How a small helical binder can hold a mixed surface

How does a small protein grip a surface that offers greasy side chains, exposed backbone and positive charge all at once? The target here is Ribonuclease P protein component 2 from Halobacteria, part of the enzyme that trims the leading end of precursor transfer RNAs. The site combines helix residues such as S78, K79, R81, A82, A85 and C86 with strand residues F96, I97, F98 and I99. A binder needs hydrophobic side chains for the greasy parts, and polar or charged partners for the rest.

Target sequence: MKHLPKHLQPRYRYLAVEFTLAHERSVTREEFQKACWVSARQLLGDTGSANCGLQVVKFTFNNEHGKAIVRVRRNTESKARAAIACIAKISDTPAFIFIRGTSGTVRSCEEKYLHGPSL

The starting binder is a 90-residue minibinder that meets this site with two helices. In its first helix, F22, V26, L29, L30, M34, L36, Y37 and M40 supply hydrophobic contact, while E23 hydrogen-bonds to the target's S78 and E27 pairs with the target's R81. In its second helix, R69 and K73 hydrogen-bond to target backbone, and D80 pairs with the target's K79.

Starting binder sequence: HREREERRREREREREELREQFEEQVEELLDLKMELYREMRRERRGNGRGDGRHRRRIERIRKLIKRVRKRLKEKIKEFDEMMEEMERQQ

Predicted structure:
Amino acid sequence: MKHLPKHLQPRYRYLAVEFTLAHERSVTREEFQKACWVSARQLLGDTGSANCGLQVVKFTFNNEHGKAIVRVRRNTESKARAAIACIAKISDTPAFIFIRGTSGTVRSCEEKYLHGPSL
Amino acid sequence: HREREERRREREREREELREQFEEQVEELLDLKMELYREMRRERRGNGRGDGRHRRRIERIRKLIKRVRKRLKEKIKEFDEMMEEMERQQ
């Protein structure tokens, strides 16, 4: 057994995500969360998407621009990044998704990637 | 015994190569989405020359995005099939 025990490994990574909509409308955290899950299922399949453990843990939306922090399991960061990058719409509204970066904590993610001006 | 170890190392190299190719495709997708956003903003502003250049560029970028998304899905399948084969050998 050459792996570290799981309780000694970091459990999660945090993705800083921004998005903008093609049209004026509001987007809730739940709508964004669903868009992430739908894209992950389409790209990775049911098992792959479940393994990501994808969860929106911070969400703000103002004037067609959204900022979010998405928590994923450590070993799924690359697949989760791809799934989020593949999002074409949120609900029925075309959206443009941007991933600003990743970190090991929510605080670091906000400080490094989400305190600046929006796109 | 030695042949099994060499085969295992070769599969590990193949897996890492697929992962690197996968991440390059993700970065290309993100770059293309930024380009699409910028081109669509330019078209909305009405600053075009009236020759349809922005529309053709937007269409080309959308086709590239579709192609990259397809490659990502194919690489996910390749990776999952490799992992399944490794599990059967145990």
């Amino acid at each position: 057994m050459k792996h570290l025990p799981k309780h000694l490994q970091p459990r999660y990574r945090y993705l800083a995500v921004e998005f903008t909509l093609a049209h004026e409308r509001s987007v809730t955290r739940e709508e964004f969360q669903k868009a992430c899950w739908v894209s992950a299922r389409q790209l990775l399949g049911d098992t792959g998407s479940a393994n990501c453990g994808l969860q929106v843990v911070k969400f703000t939306f103002n004037n067609e621009h959204g900022k979010a922090i998405v928590r994923v399991r450590r070993n799924t960061e690359s697949k989760a990044r791809a799934a989020i990058a593949c999002i074409a719409k949120i609900s029925d509204t075309p959206a443009f998704i941007f991933i600003r970066g990743t970190s090991g904590t929510v605080r670091s993610c906000e400080e490094k990637y989400l305190h600046g001006p929006s796109l | 015994h030695r042949e099994r170890e060499e085969r295992r190392r070769e599969r590990e190299r193949e897996r890492e190569e697929l992962r690197e190719q996968f991440e390059e495709q993700v970065e290309e997708l993100l770059d293309l989405k930024m380009e699409l956003y910028r081109e669509m903003r330019r078209e909305r502003r009405g600053n075009g020359r009236g020759d349809g250049r922005h529309r053709r560029r937007i269409e080309r970028i959308r086709k590239l995005i579709k192609r990259v998304r397809k490659r990502l899905k194919e690489k996910i399948k390749e990776f999952d099939e490799m992992m399944e084969e490794m599990e059967r050998q145990q």

Every structure here is a computed model, and computation alone judged whether a mutation strengthens, weakens or preserves binding; nothing was measured. Each variant is built on the best design so far, called the running best.

Problem: L72, in the binder's second helix, lies at the margin of the interface, making only slight contact with the target's L43, A82 and C86. The mutation L72Q replaces its hydrophobic side chain with a polar one of similar length. Can the site accept that?

Solution: No, predicted binding is far weaker, and the starting design remains the running best. The model no longer places Q72 with confidence, so there are no new contacts to read. A likely reason is that a polar amide is a poor substitute for leucine beside hydrophobic neighbors.

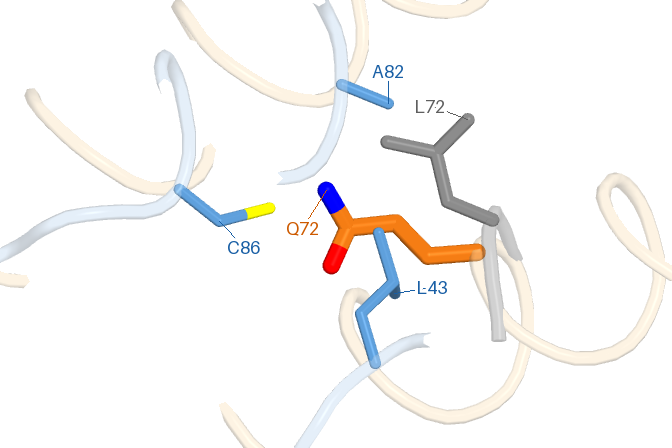
Close-up of L72Q, with the old side chain in gray, the new one in orange and the target's L43, A82 and C86 in blue. Dashes in these pictures mark polar contacts in a single prediction; the text follows the consensus of the predictions, so the two can differ.

Problem: E23, in the first helix, hydrogen-bonds to the target's S78. M83, in the second helix, has no steady partner on the target. The variant carries E23D, which shortens the acid, and M83E, which introduces a negative charge. What does the pair do?

Solution: The modelled interface improves, and both mutations are carried forward. D23 keeps the hydrogen bond to S78, and E83 shows no steady target contact at this stage. The contacts therefore don't explain the gain, and neither mutation can be credited on its own.

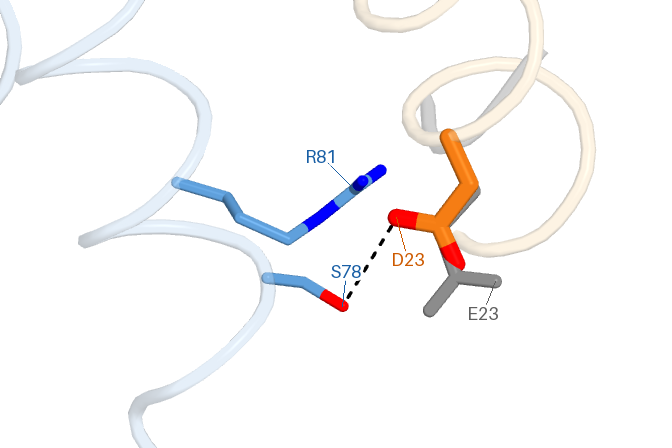
Close-up of E23D, with the target's S78 and R81 drawn.

Problem: D23 now holds the target's S78 through a hydrogen bond, and L72 still touches the target's L43 and C86 lightly. D23N removes the acid's charge while keeping its size, and L72Q again makes position 72 polar. Does the new background tolerate them?

Solution: This variant is far less likely to bind, by the model, and the running best is unchanged. Neither N23 nor Q72 ends up in a confidently placed complex. L72Q had the same effect by itself in the starting design, so it may be enough to account for the loss; what D23N contributes can't be read here.

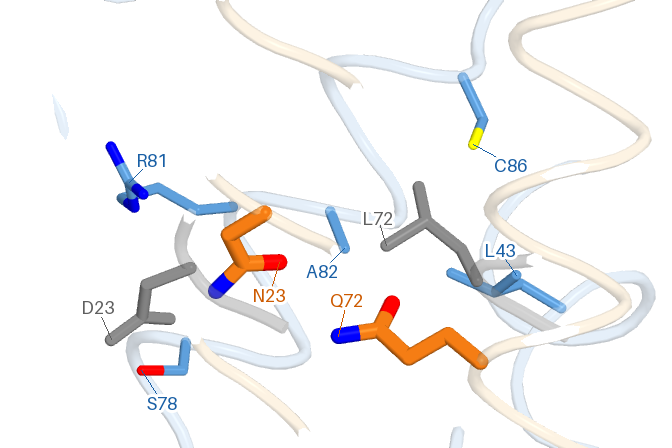
Close-up of D23N and L72Q, laid onto the earlier design's pose, with the target's L43, S78, R81, A82 and C86 drawn.

Problem: Y37, in the first helix, rests its aromatic ring against the target's T20, F96 and F98. Further along, R44 forms a salt bridge with the target's E64. Y37I exchanges the ring for a smaller aliphatic side chain, and R44H exchanges the arginine for histidine. Are those features needed?

Solution: Predicted binding is weaker, and both mutations are dropped. I37 still touches F96 but loses T20 and F98, while H44 has no steady partner. Isoleucine's smaller reach and the missing charge pair could each contribute, and this variant can't separate them.

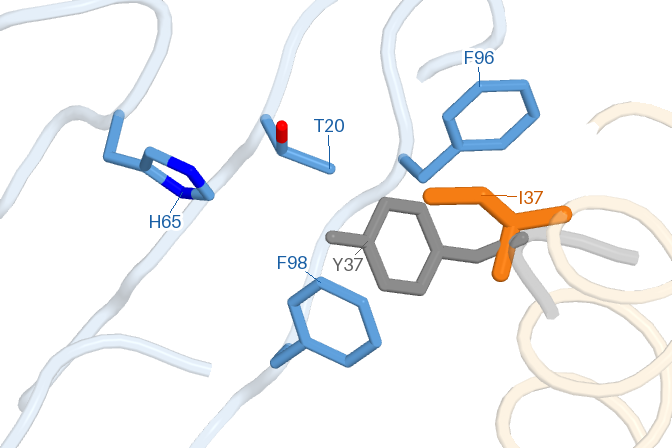
Close-up of Y37I, with the target's T20, H65, F96 and F98 drawn.

Problem: M34, in the first helix, presses against the target's F98. H54, in the second helix, has no steady contact with the target. M34E puts a negative charge where the hydrophobic side chain was, and H54M makes position 54 hydrophobic. How does the complex respond?

Solution: The modelled interface deteriorates badly, and the running best stands. The whole binder shifts, E34 finds no steady partner, and contacts elsewhere disappear, including K33 with A85 and L36 with F96. A charged side chain is probably unwelcome against the aromatic F98, although H54M came along and its share is unknown.

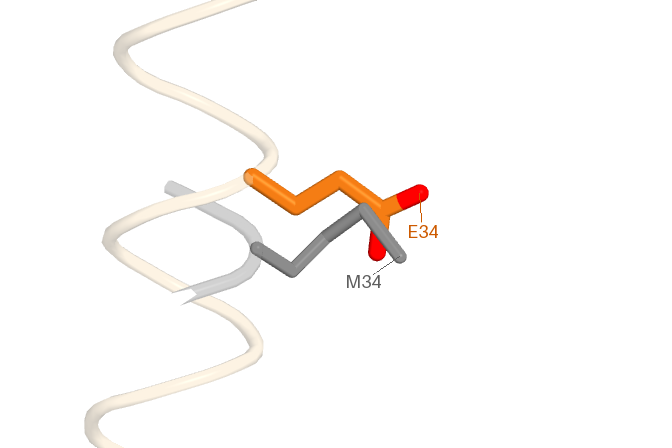
Close-up of M34E, with the old binder laid onto the new pose and no target residue close enough to be drawn.

Problem: The tyrosine at position 37 contacts the target's T20, F96 and F98. Y37W keeps an aromatic side chain there but makes it larger. Does the extra size matter?

Solution: Hardly at all: predicted binding is about the same, and Y37 stays in the running best. W37 touches the same three target residues. That fits the idea that an aromatic ring serves this position, with its exact size less important.

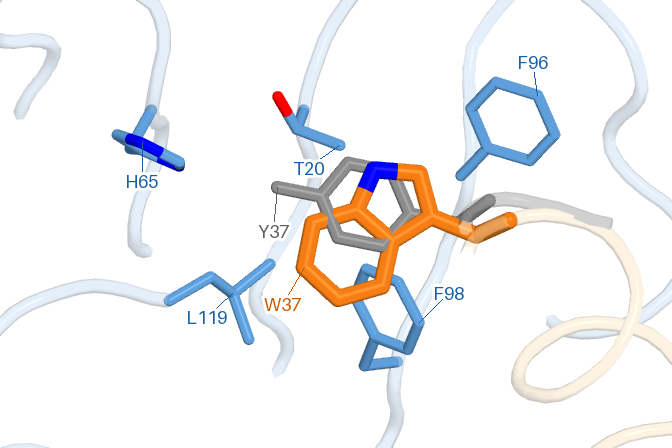
Close-up of Y37W, with the target's T20, H65, F96, F98 and L119 drawn.

Problem: F22, in the first helix, lies against the target's S78, K79 and A82. D80, in the second helix, sits near the positively charged K79 of the target but touches it only lightly. F22W enlarges the first ring, and D80Y trades the acid for an aromatic. Is more aromatic surface useful here?

Solution: Not in this combination, which is less likely to bind, by the model, and isn't adopted. W22 loses A82, while Y80 turns to the target's L44. D23 gains a salt bridge with R81, but K73 loses its hydrogen bond to the backbone of Q42 and K33 loses its contact with A85. Tryptophan's bulk and the lost negative charge near K79 are both plausible causes, not separable here.

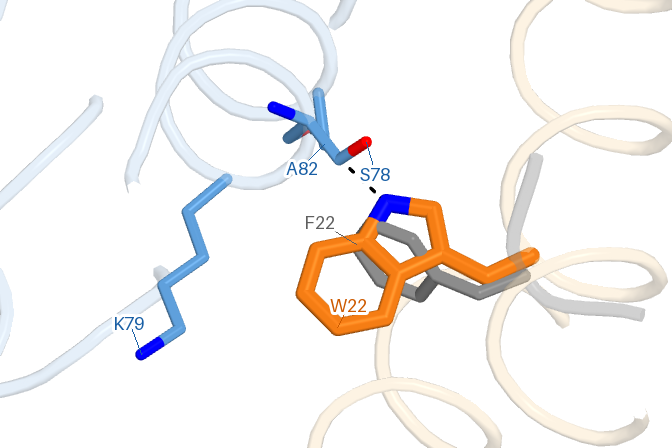
Close-up of F22W, with the target's S78, K79 and A82 drawn.

Problem: L30, in the first helix, fits against the target's A85 and I99. L30W offers a much larger hydrophobic surface at the same spot. Does broader contact bring a stronger grip?

Solution: It doesn't; predicted binding is weaker, and L30 is kept. W30 still touches A85 and I99 and adds I97 and F98, so the contact list grows while the prediction falls. The side chain's bulk may cost more than its added contacts return.

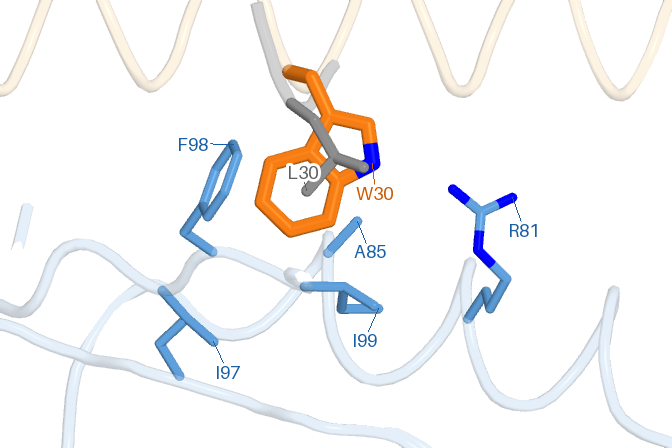
Close-up of L30W, with the target's R81, A85, I97, F98 and I99 drawn.

Problem: Two acids of the first helix meet the target's polar residues: D23 hydrogen-bonds to S78, and E27 forms a salt bridge with R81. D23S leaves a small uncharged side chain, and E27G leaves none. What remains without the acids?

Solution: The modelled interface deteriorates, and both acids stay in the running best. S23 and G27 make no steady target contact, so the hydrogen bond and the salt bridge both vanish. Losing negative charge beside the positive R81 is a reasonable explanation, though the two positions changed together.

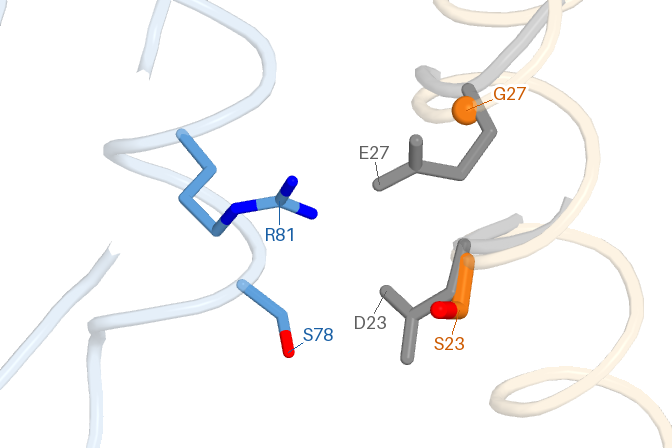
Close-up of D23S and E27G, with the target's S78 and R81 drawn.

Problem: Position 30 again, where leucine touches the target's A85 and I99. L30Q makes the side chain polar, giving it the ability to hydrogen-bond. Can a polar group do well in this greasy neighborhood?

Solution: Yes, predicted binding is stronger, and L30Q joins the running best. Q30 hydrogen-bonds to the backbone of I99 while still resting against that residue. Around it, D23 gains a salt bridge with R81 as E27 loses its own, and K33 now reaches the backbone of I97 and the side chain of F98. The likely benefit is that glutamine satisfies polar backbone that neither leucine nor tryptophan can.

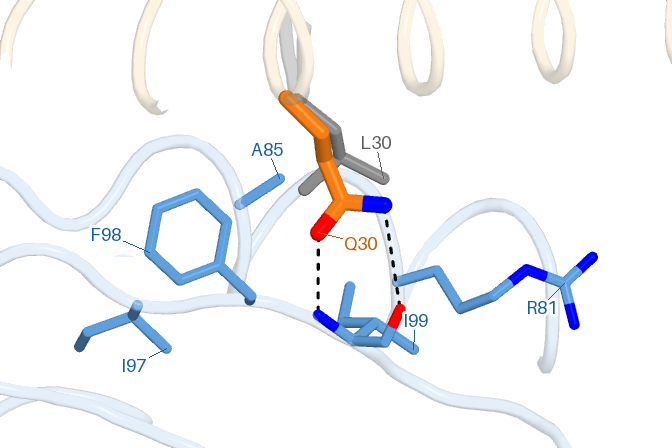
Close-up of L30Q, with the target's R81, A85, I97, F98 and I99 drawn.

Problem: V26, in the first helix, packs against the target's A82, and L72, in the second, lightly touches L43 and C86. V26D introduces an acid within reach of the target's R81, and L72F introduces a larger hydrophobic ring. Do a new charge pair and a bigger ring help?

Solution: Predicted binding falls sharply, and neither mutation is kept. D26 does form a salt bridge with R81, and F72 does pack on A82. Yet D23 loses its hydrogen bond to S78, L29 loses C86, and Q30 loses its packing on I99. Charge in place of a hydrophobic side chain may be part of the trouble, but the two mutations can't be untangled.

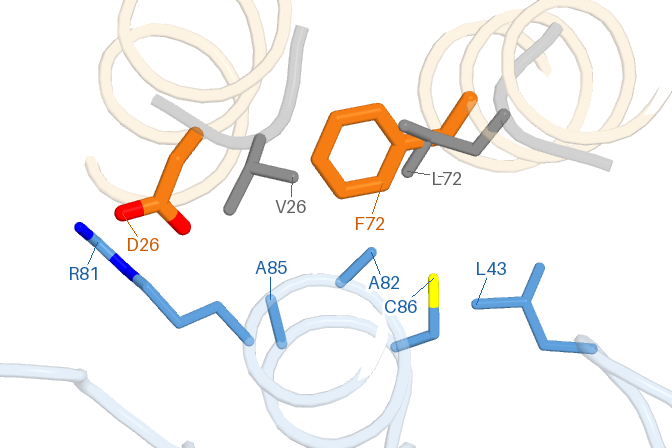
Close-up of V26D and L72F, with the target's L43, R81, A82, A85 and C86 drawn.

Problem: R57, in the second helix, has no steady contact with the target. R57Y replaces its positive charge with an aromatic side chain. Can a residue away from the interface matter?

Solution: By the model it can: this variant is more likely to bind, and R57Y is carried forward. Y57 makes no steady target contact either, so the contacts leave the gain unexplained.

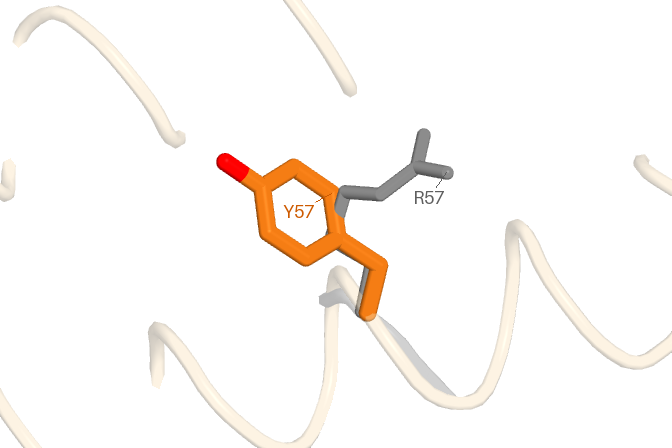
Close-up of R57Y, with no target residue close enough to be drawn.

Problem: Its neighbor R56 also lacks a steady target contact. R56K retains the positive charge on a different side chain. Does the swap register?

Solution: Predicted binding is essentially unchanged, so R56 remains. K56 has no steady target contact, and with the charge preserved, little difference would be expected.

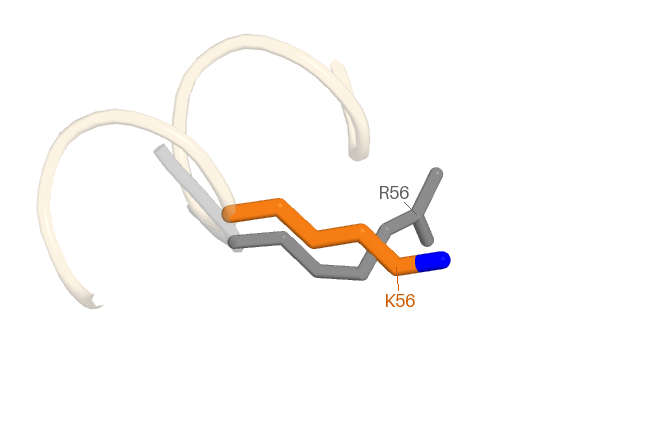
Close-up of R56K, with no target residue close enough to be drawn.

Problem: F22 still lies against the target's S78, K79 and A82, and H54 still has no steady partner there. F22L replaces the ring with a smaller aliphatic side chain, and H54A trims histidine to a small one. Is less bulk an advantage?

Solution: Together, yes: the modelled interface improves, and both mutations enter the running best. L22 keeps S78 and K79 but gives up A82, and A54 touches nothing steadily. Elsewhere, Y37 gains a hydrogen bond to T20 and packing on F98, and I58 reaches P94, while L29 loses C86, L36 loses F96 and I76 loses K79. With gains and losses mixed, the contacts don't show which mutation helps.

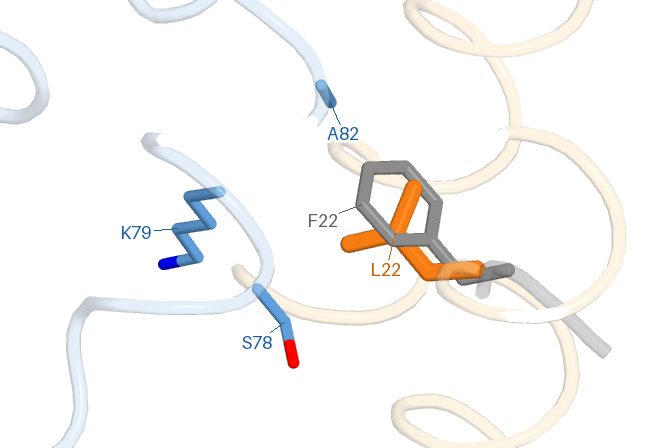
Close-up of F22L, with the target's S78, K79 and A82 drawn.

Problem: M40, near the end of the first helix, packs against the target's F96. M40F puts an aromatic ring there instead. Does it suit the spot better?

Solution: The model sees no real difference, and M40 is retained. F40 keeps F96 and adds A22, which I58 now touches as well. Both side chains are large and hydrophobic, which may be what this position asks for.

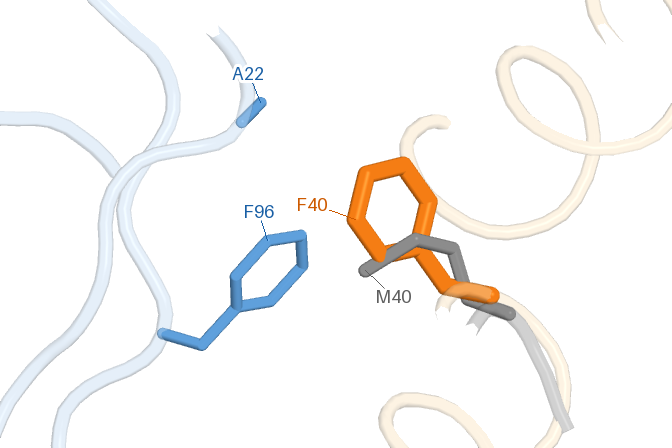
Close-up of M40F, with the target's A22 and F96 drawn.

Problem: Y37 now hydrogen-bonds to the target's T20 and packs on F96 and F98. Y37F removes the hydroxyl but keeps the ring, and M40F is made alongside it. Is the hydroxyl essential?

Solution: Apparently not, since predicted binding holds about level; the running best is unchanged. F37 loses the hydrogen bond but still packs on T20, F96 and F98. F40 again adds A22, I58 touches A22 too, and R44 pairs with the target's E64. The ring probably matters more than the hydroxyl, though the other changes could mask a small cost.

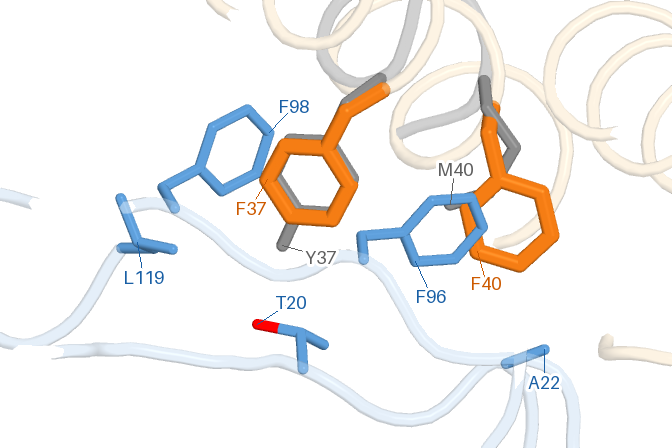
Close-up of Y37F and M40F, with the target's T20, A22, F96, F98 and L119 drawn.

Problem: D23 hydrogen-bonds to the target's S78 and forms a salt bridge with R81, while L29 packs on A85. D23N removes the charge, and L29F enlarges the hydrophobic side chain. Can the interface absorb both?

Solution: It seems to: this variant is about as likely to bind, by the model, and the running best stays as it is. N23 hydrogen-bonds to both S78 and R81, and F29 packs on A85 and C86. Q30 gains A85, but I58 loses P94. Asparagine's polar side chain may partly make up for the lost charge, though L29F could also be compensating.

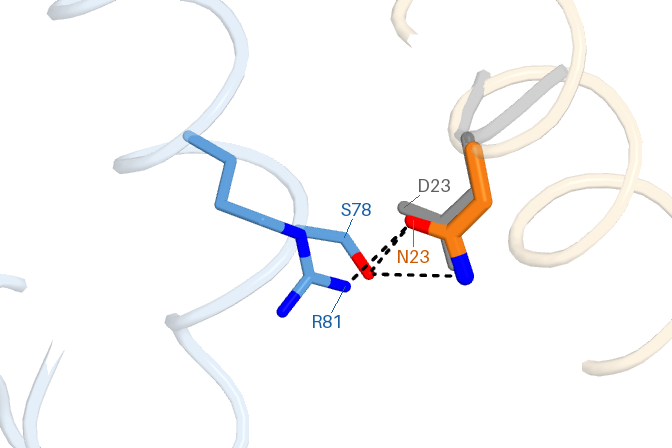
Close-up of D23N, with the target's S78 and R81 drawn.

The overall best is therefore the variant that introduced F22L and H54A, on top of E23D, M83E, L30Q and R57Y. It is predicted to bind far more strongly than the starting design, and its modelled interface is confident.

Final binder sequence: HREREERRREREREREELREQLDEQVEELQDLKMELYREMRRERRGNGRGDGRARRYIERIRKLIKRVRKRLKEKIKEFDEMEEEMERQQ

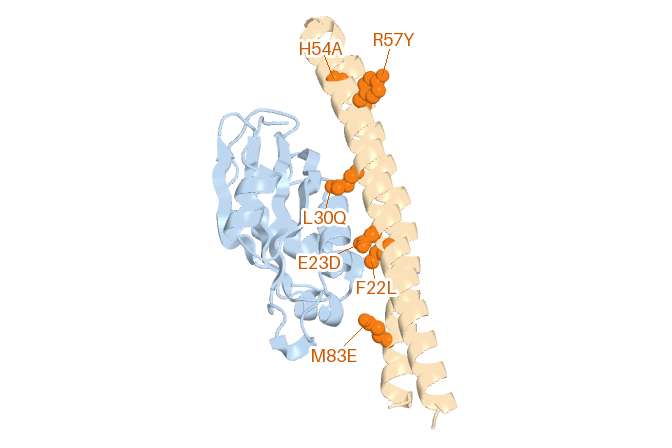
The whole final complex, with the target in pale blue, the binder in pale orange and the side chains that differ from the start as orange spheres.

What does this target want from a binder? The predictions favor a hydrophobic face on the first helix, facing the target's F96 and F98. Position 37 is best served by an aromatic ring: tyrosine and tryptophan score alike, phenylalanine holds level alongside M40F, and isoleucine coincides with a loss alongside R44H. Position 40 accepts methionine or phenylalanine. Position 34 should probably stay hydrophobic, since glutamate there accompanies a collapse, though H54M was present too.

Position 30 gives the clearest lesson, because both mutations there were made alone: glutamine, which can hydrogen-bond to the backbone of I99, is favored over leucine, and bulky tryptophan is disfavored. Position 23 wants a side chain that can hydrogen-bond to S78, with aspartate the choice carried forward and asparagine workable beside L29F. An acid is also a sensible partner for R81, but V26D suggests it shouldn't come at the expense of hydrophobic contact. At position 22, leucine is in the best design and tryptophan appears in a weaker one, but each arrived with a second mutation.

On the second helix, L72 should stay: glutamine is strongly disfavored there, even alone, and phenylalanine fared badly together with V26D. In the final model, R69 and K73 hydrogen-bond to target backbone, and D80 and E83 pair with K79, so long positive side chains and acids respectively look worth keeping, though most of these were never tested singly. The gain from R57Y is a reminder that a residue without target contact can still shift the prediction, for reasons the contacts don't reveal.